Engineer: The target is a RidA family protein from Actinomycetota: MGEIAVSRRSGSRVFSGGVWEERYGYARAVVAGPWVIVSGCTATVAGEVVHVGDAYRQSLTAFGVALDAIEKAGLSREDVVRVRYFVVDDDHYDEVGRAHAEVFGEVRPTCTGVRVAGLIDPRMLVEAEIEAYRESGRECPQ

The starting design is a 67-residue minibinder: GKMLEELKEYLKKEYPSITEEQAEEVAKEYLEIAEQVGITDVEEVVKVIANELADFYVNVKFGIVRN

Here is the predicted structure of the unmutated complex.
Amino acid sequence: MGEIAVSRRSGSRVFSGGVWEERYGYARAVVAGPWVIVSGCTATVAGEVVHVGDAYRQSLTAFGVALDAIEKAGLSREDVVRVRYFVVDDDHYDEVGRAHAEVFGEVRPTCTGVRVAGLIDPRMLVEAEIEAYRESGRECPQ
Amino acid sequence: GKMLEELKEYLKKEYPSITEEQAEEVAKEYLEIAEQVGITDVEEVVKVIANELADFYVNVKFGIVRN
Repeated sequence: MGEIAVSRRSGSRVFSGGVWEERYGYARAVVAGPWVIVSGCTATVAGEVVHVGDAYRQSLTAFGVALDAIEKAGLSREDVVRVRYFVVDDDHYDEVGRAHAEVFGEVRPTCTGVRVAGLIDPRMLVEAEIEAYRESGRECPQ
Repeated sequence: GKMLEELKEYLKKEYPSITEEQAEEVAKEYLEIAEQVGITDVEEVVKVIANELADFYVNVKFGIVRN
């Protein structure tokens, strides 16, 4: 299953156990000082793209996967300061925006959305990456 | 079904303040994802889906936190 791996060299790293992390040598998230930076997440659960054809539900799932990494790194949704997302069709901006408002409407991170030619799997309609910042005086849960 | 009720019991144990209706809503979401990825066992749904999505649906939808 997915594992959490922590590195002390340049910060802690979170791994989800996905095939792409090992294949291409990246982490789900990196803790770098007060920052937690999360790789692009999609609506992929247990190795399968879910909610095919539904950008709103794919956005919610992708945010959930990203927030799981944030929580494993010791922060929470309230610590998110930046969201960046990529859509494969202009019709998806509103659907991603609705999901973003639902998840982050009280947090109000910065947000950038752009259209791209495609994502690594054609069933993926949206990919999102997030960054969180640990405010002074907060510590990781033990 | 039986799997739905087992997932609701899991959620009520994990989140003591969750209502029956809220637990049903979250459990149905987990079951829909489980169907799409081919998981038919409640213990596996918990390990793979609930853990990957952490507190997401419960916290985002209802403001309820674990413990």

How does it sit?

Analyst: Every structure and binding outcome here is computed, not measured. The binder's second helix meets a target loop bearing Val45, Ala46, Glu48, Val50 and His51, and forms salt bridges to the target's Arg57. Its third helix lies along the target helix carrying Leu60, Gly64 and Asp68, and reaches the target's Arg77, Glu102 and Val103.

Engineer: Could E29K with E52G give the binder a tighter hold?

Analyst: No, the predicted hold is far looser, with no reliable pose. The binder's Glu29 forms a salt bridge with the target's Arg57, and lysine would turn that attraction into repulsion. Its Glu52 only grazes the target, but glycine there could weaken the third helix. Either mutation may be responsible.

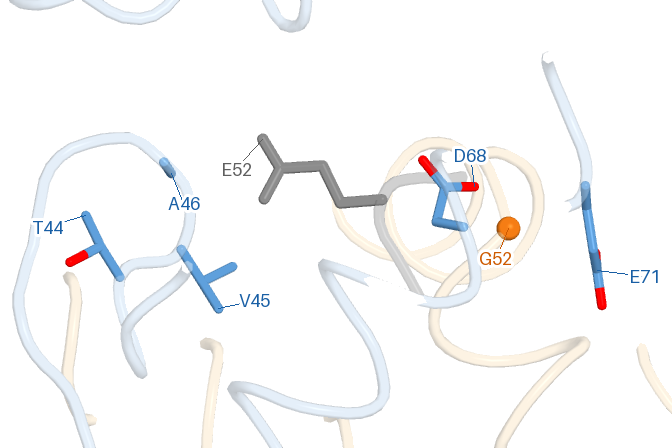
E52G overlaid on the earlier design's pose near the target's Val45, Ala46 and Asp68, with the old side chain gray, the new one orange and target residues blue. Here and below, any dashes link polar atoms that lie close in one sampled model; some don't hold up in repeat predictions, and the text doesn't count them.

Engineer: Relative to the incumbent, still the starting design, would E32Q with L53E raise or lower binding?

Analyst: Lower it sharply, by prediction, and the placement becomes uncertain. Glutamine removes the charge that pairs the binder's Glu32 with the target's Arg57. The binder's Leu53 rests on the target's Gly64 and Val65, a nonpolar patch where glutamate would probably be costly to bury.

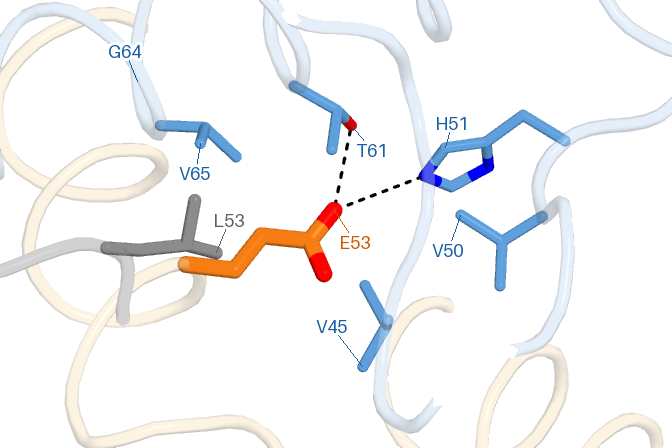
L53E with the target's Val45, Thr61, Gly64 and Val65.

Engineer: How would you classify V37H with E52W: affinity-enhancing, affinity-reducing or neutral?

Analyst: Strongly affinity-reducing in the model, which cannot settle on a pose. The binder's Val37 fits against the target's Val45, Ala46 and Glu48, and its Glu52 skirts the same loop. Both gain bulky rings, so crowding is a plausible cause.

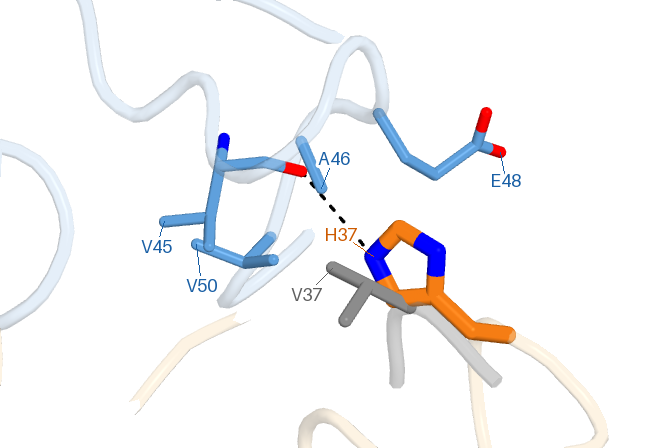
V37H beside the target's Val45, Ala46, Glu48 and Val50.

Engineer: Assuming a candidate with L53Y and V60L were built, would it beat the incumbent?

Analyst: Probably not; it is predicted to fall short, with no dependable pose. The binder's Leu53 covers the target's Gly64 and Val65, while its Val60 nestles against the target's Arg77, Glu102 and Val103. Larger side chains may hold the third helix off that surface.

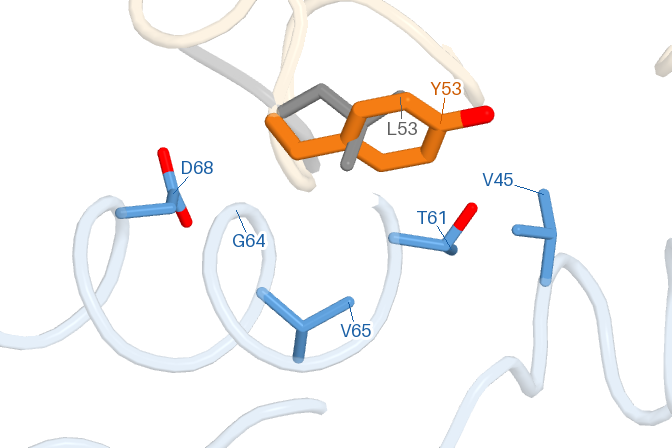
L53Y with the target's Thr61, Gly64, Val65 and Asp68.

Engineer: Suppose someone swapped in E52I, A54V and F56W. Would that be an upgrade?

Analyst: No, a predicted downgrade, and the docking is unresolved. The binder's Phe56 sits among the target's Leu60, Phe63, Gly64, Leu67 and Val103, a hydrophobic pocket that tryptophan may overfill. Its Ala54 lies against the target's Asp68, with Glu52 nearby, and the β-branched replacements for both are poorer helix formers.

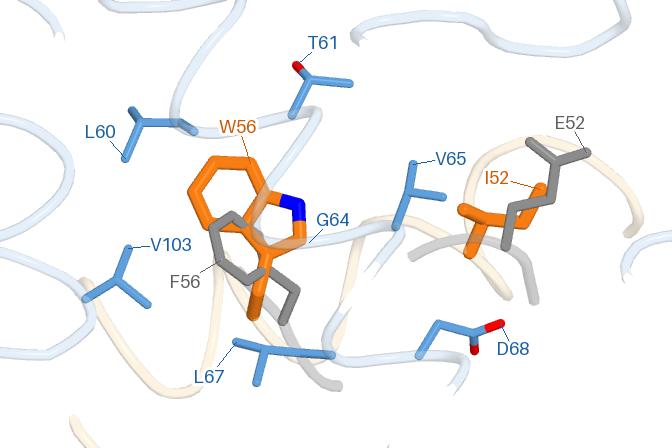
F56W and E52I with the target's Leu60, Gly64, Leu67, Asp68 and Val103.

Engineer: Could V37M with V48E tighten the hold?

Analyst: No, a much looser hold is expected, and no convincing pose emerges. The binder's Val37 and Val48 both touch the target's Ala46. Methionine may be too long beside that loop, and glutamate adds negative charge facing an already acidic surface.

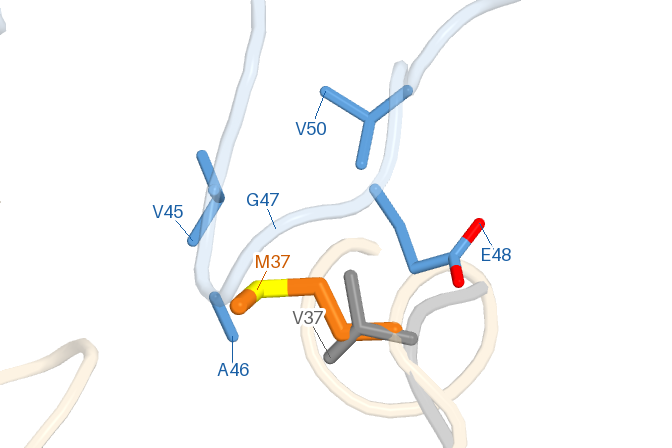
V37M overlaid on the earlier design's pose by the target's Val45, Ala46 and Glu48.

Engineer: Would E29I, I49F and E52D be expected to raise or lower binding?

Analyst: Lower it greatly, most likely, leaving the pose in doubt. Isoleucine cannot replace the salt bridge from the binder's Glu29 to the target's Arg57. Phenylalanine adds bulk where the binder's Ile49 just brushes the target's Val45, and aspartate keeps a negative charge near the target's Asp68. Their effects cannot be separated.

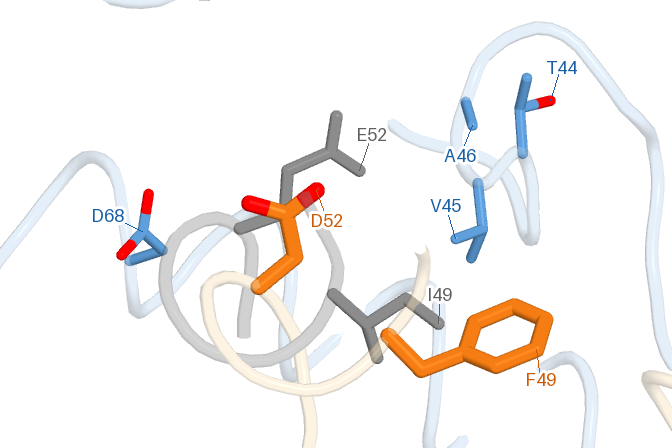
E52D and I49F near the target's Thr44, Val45, Ala46 and Asp68.

Engineer: Classify the candidate with Q36E and V37I.

Analyst: Predicted to be affinity-reducing, with no trustworthy placement. The binder's Gln36 leans on the target's Val50 and hydrogen-bonds to both the backbone and side chain of the target's His51. Glutamate loses the amide's hydrogen-bond donor and brings charge toward the target's Glu48. Isoleucine, meanwhile, enlarges the side chain pressing on that loop.

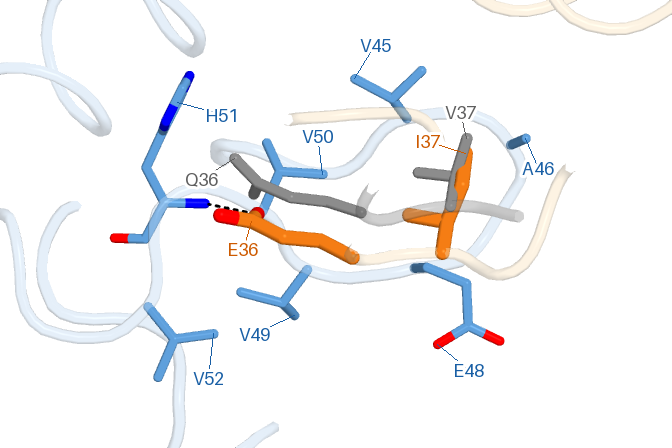
V37I and Q36E by the target's Val45, Glu48, Val50 and His51.

Engineer: If built, would a candidate with V46I, V48K and E52Q beat the incumbent?

Analyst: Most likely, yes; predicted binding improves, and it becomes the incumbent. The binder's Gln52 packs against the target's Asp68, which glutamate only grazed, so removing the charge plausibly relieves repulsion. Its Lys48 keeps valine's contact with the target's Ala46 and adds positive charge, while position 46 stays off the interface. The binder's Val37 and Leu53 lose touch with the target's Val45 and Val65, respectively. The credit belongs to the mutations as a set.

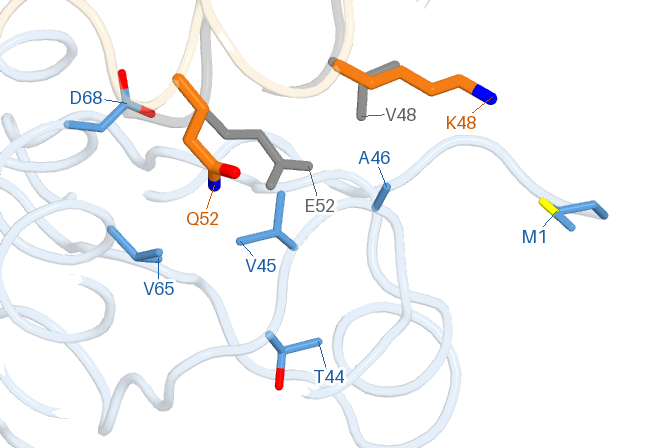
E52Q and V48K with the target's Val45, Ala46, Val65 and Asp68.

Engineer: Would swapping in P16G, I49V and N51K be an upgrade on that?

Analyst: No, more of a wash in the predictions, so the incumbent stays. Binder position 16 is in a loop with no lasting target contact. Ile49, which packs on the target's Val45 in the incumbent, only brushes it once shortened to valine. Lysine at 51, like asparagine, hardly reaches the target's Asp68 and forms no salt bridge.

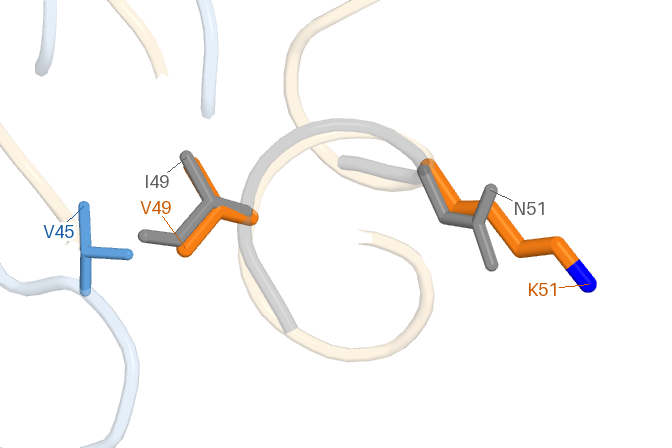
I49V and N51K with the target's Val45.

Engineer: Could E20D with K47E give a tighter hold?

Analyst: No, the modelled hold stays similar, and neither mutation is kept. Neither position engages the target, before or after. Elsewhere, the binder's Gln52 leaves the target's Asp68, its Lys61 loses a salt bridge to the target's Glu102, and its Asp55 approaches the target's like-charged Glu71. Those shifts look unfavorable, so the contacts don't explain the even result.

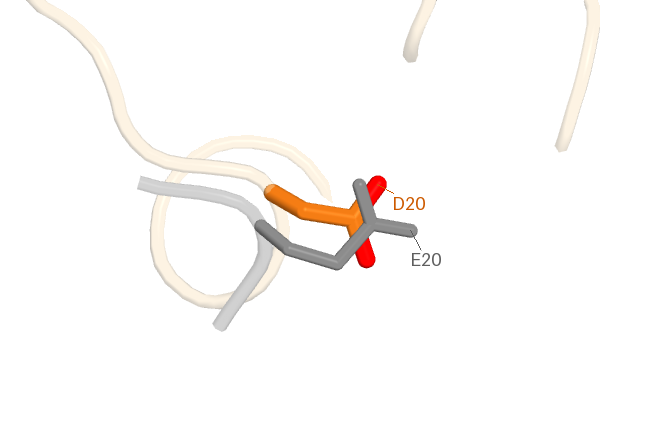
E20D, with no target residue close enough to be drawn.

Engineer: Relative to the incumbent, would F56Y, Y57W and N59S raise or lower binding?

Analyst: Lower it, the prediction says. The binder's Tyr56 keeps the target's Leu60, Gly64 and Val103 but loses Phe63 and Leu67, perhaps because its hydroxyl suits the pocket poorly. Ser59 gives up the asparagine's hydrogen bond to the target's Arg77. Trp57 gains packing on the target's Leu60, where tyrosine merely skimmed Thr61, but apparently that cannot compensate. The binder's Gln52 also slips off the target's Asp68, and its Asp55 nears the target's Glu71.

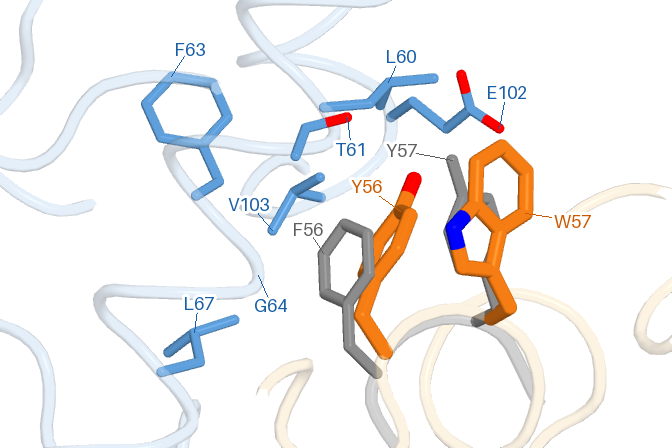
F56Y and Y57W with the target's Leu60, Phe63, Gly64, Leu67 and Val103.

Engineer: Where do E32M, Q36L and Y57K fall: enhancing, reducing or neutral?

Analyst: Heavily affinity-reducing, as computed, and the binder finds no clear pose. Methionine cannot keep Glu32's salt bridge to the target's Arg57, nor leucine Gln36's hydrogen bond to the backbone of the target's His51. The binder's Tyr57 has little contact to lose, so I suspect the lost polar links, though nothing isolates them.

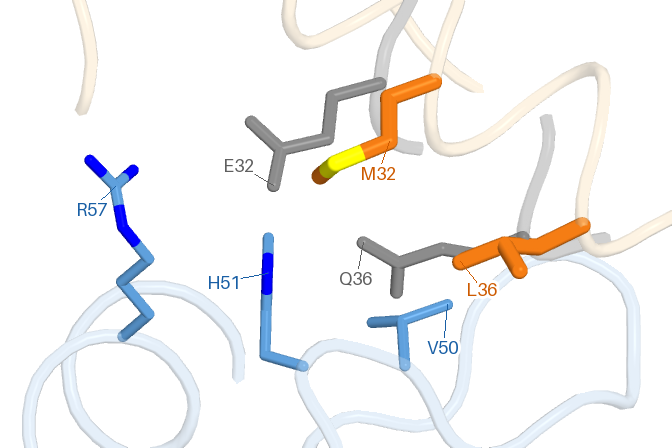
Q36L and E32M by the target's Val50, His51 and Arg57.

Engineer: Assuming Q36T, F56N and K61Y were built, would that candidate beat the incumbent?

Analyst: Probably not; it is predicted to fall far short, without a credible pose. Asparagine puts a small polar group where the binder's Phe56 fills the hydrophobic pocket. Threonine may be too short to reach the backbone of the target's His51, and tyrosine forfeits Lys61's salt bridge to the target's Glu102.

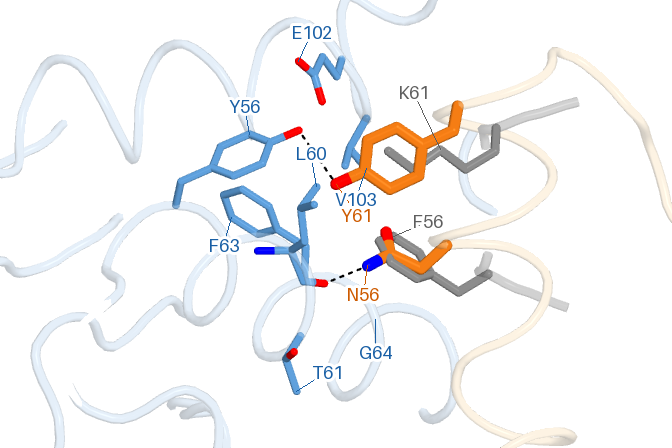
F56N and K61Y with the target's Leu60, Phe63, Gly64, Glu102 and Val103.

Engineer: Suppose someone swapped in Y30L and V37A. An upgrade?

Analyst: Yes, a large predicted upgrade, and the new incumbent. The binder's Ala37 keeps valine's contact with the target's Glu48 but releases Ala46, and its Leu53 gains the target's Val45. A smaller side chain may let the helices seat better, consistent with the losses in candidates carrying histidine, methionine or isoleucine there. Position 30 has no steady target contact either way, but leucine could help through the binder's own packing. The gain comes even as the binder's Lys61 parts from the target's Glu102 and its Asp55 nears the target's Glu71.

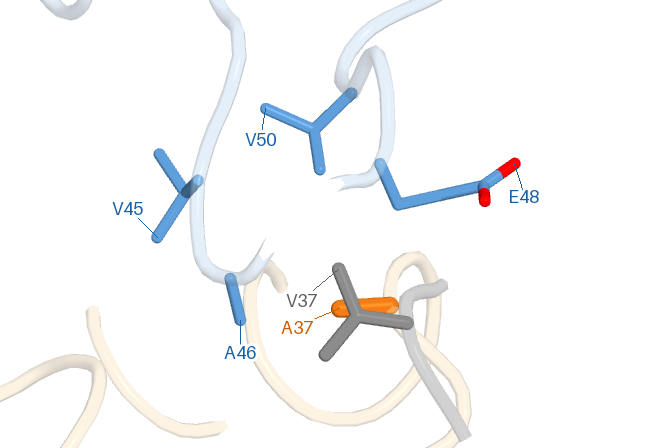
V37A beside the target's Val45, Ala46, Glu48 and Val50.

Engineer: Could P16G with I49V give this incumbent a tighter hold?

Analyst: Yes, a tighter predicted hold, and both are kept. The binder's Gly16, like the proline, stays clear of the target. Val49 eases off the target's Val45, as does Leu53, while the binder's Ile33 gains contact with the target's His51. That suggests a small reseating, but hardly explains the gain. The same pair came out even alongside N51K, so either that mutation or the different background seems to matter.

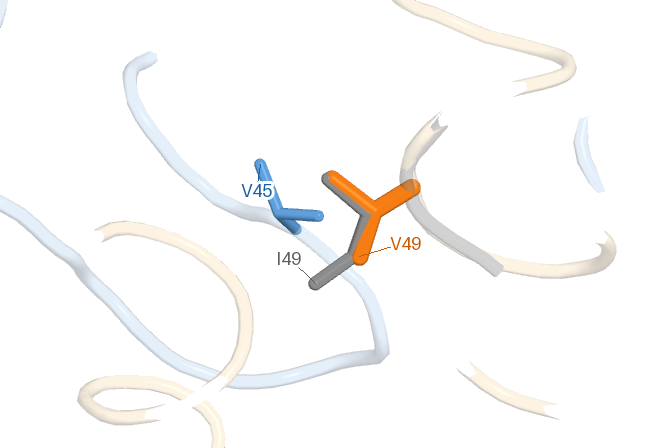
I49V next to the target's Val45.

Engineer: Which design is best overall?

Analyst: That last candidate, carrying P16G, Y30L, V37A, V46I, V48K, I49V and E52Q. It is predicted to bind far better than the start, with a confidently modelled interface. Its sequence is: GKMLEELKEYLKKEYGSITEEQAEEVAKELLEIAEQAGITDVEEVIKKVANQLADFYVNVKFGIVRN

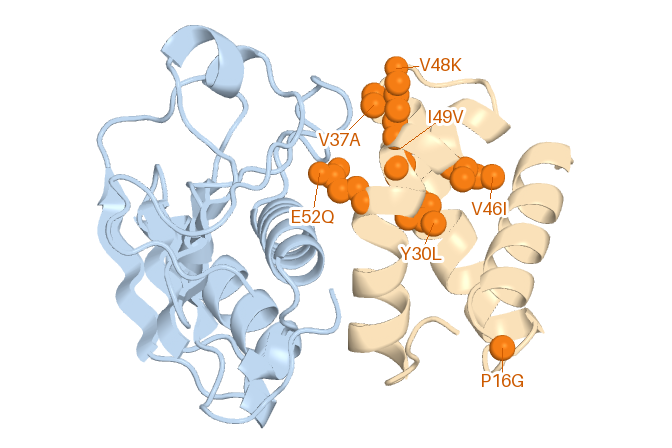
The whole final complex, target pale blue and binder pale orange, with side chains that differ from the start as orange spheres.

Engineer: So what does this target want from a binder?

Analyst: Mutations always came in groups, so each preference is an inference. On the binder's second helix, the predictions favor glutamates at 29 and 32 facing the target's Arg57, hydrophobic Ile33 against the target's Val45, Val50 and His51, Gln36 bonding to that histidine's backbone, and a small residue at 37. On the third, they favor Lys48 by the target's Ala46, neutral Gln52 against Asp68, Leu53 over Gly64 and Val65, Phe56 in the hydrophobic pocket, Asn59 bonding to Arg77, and compact Val60 by Val103. The binder's Lys61 salt bridge appears dispensable.

They disfavor extra bulk against the target's Val45 loop, acidic residues at binder positions 36, 48, 52 and 53, polar or oversized replacements for Phe56, and giving up the charges that pair with the target's Arg57.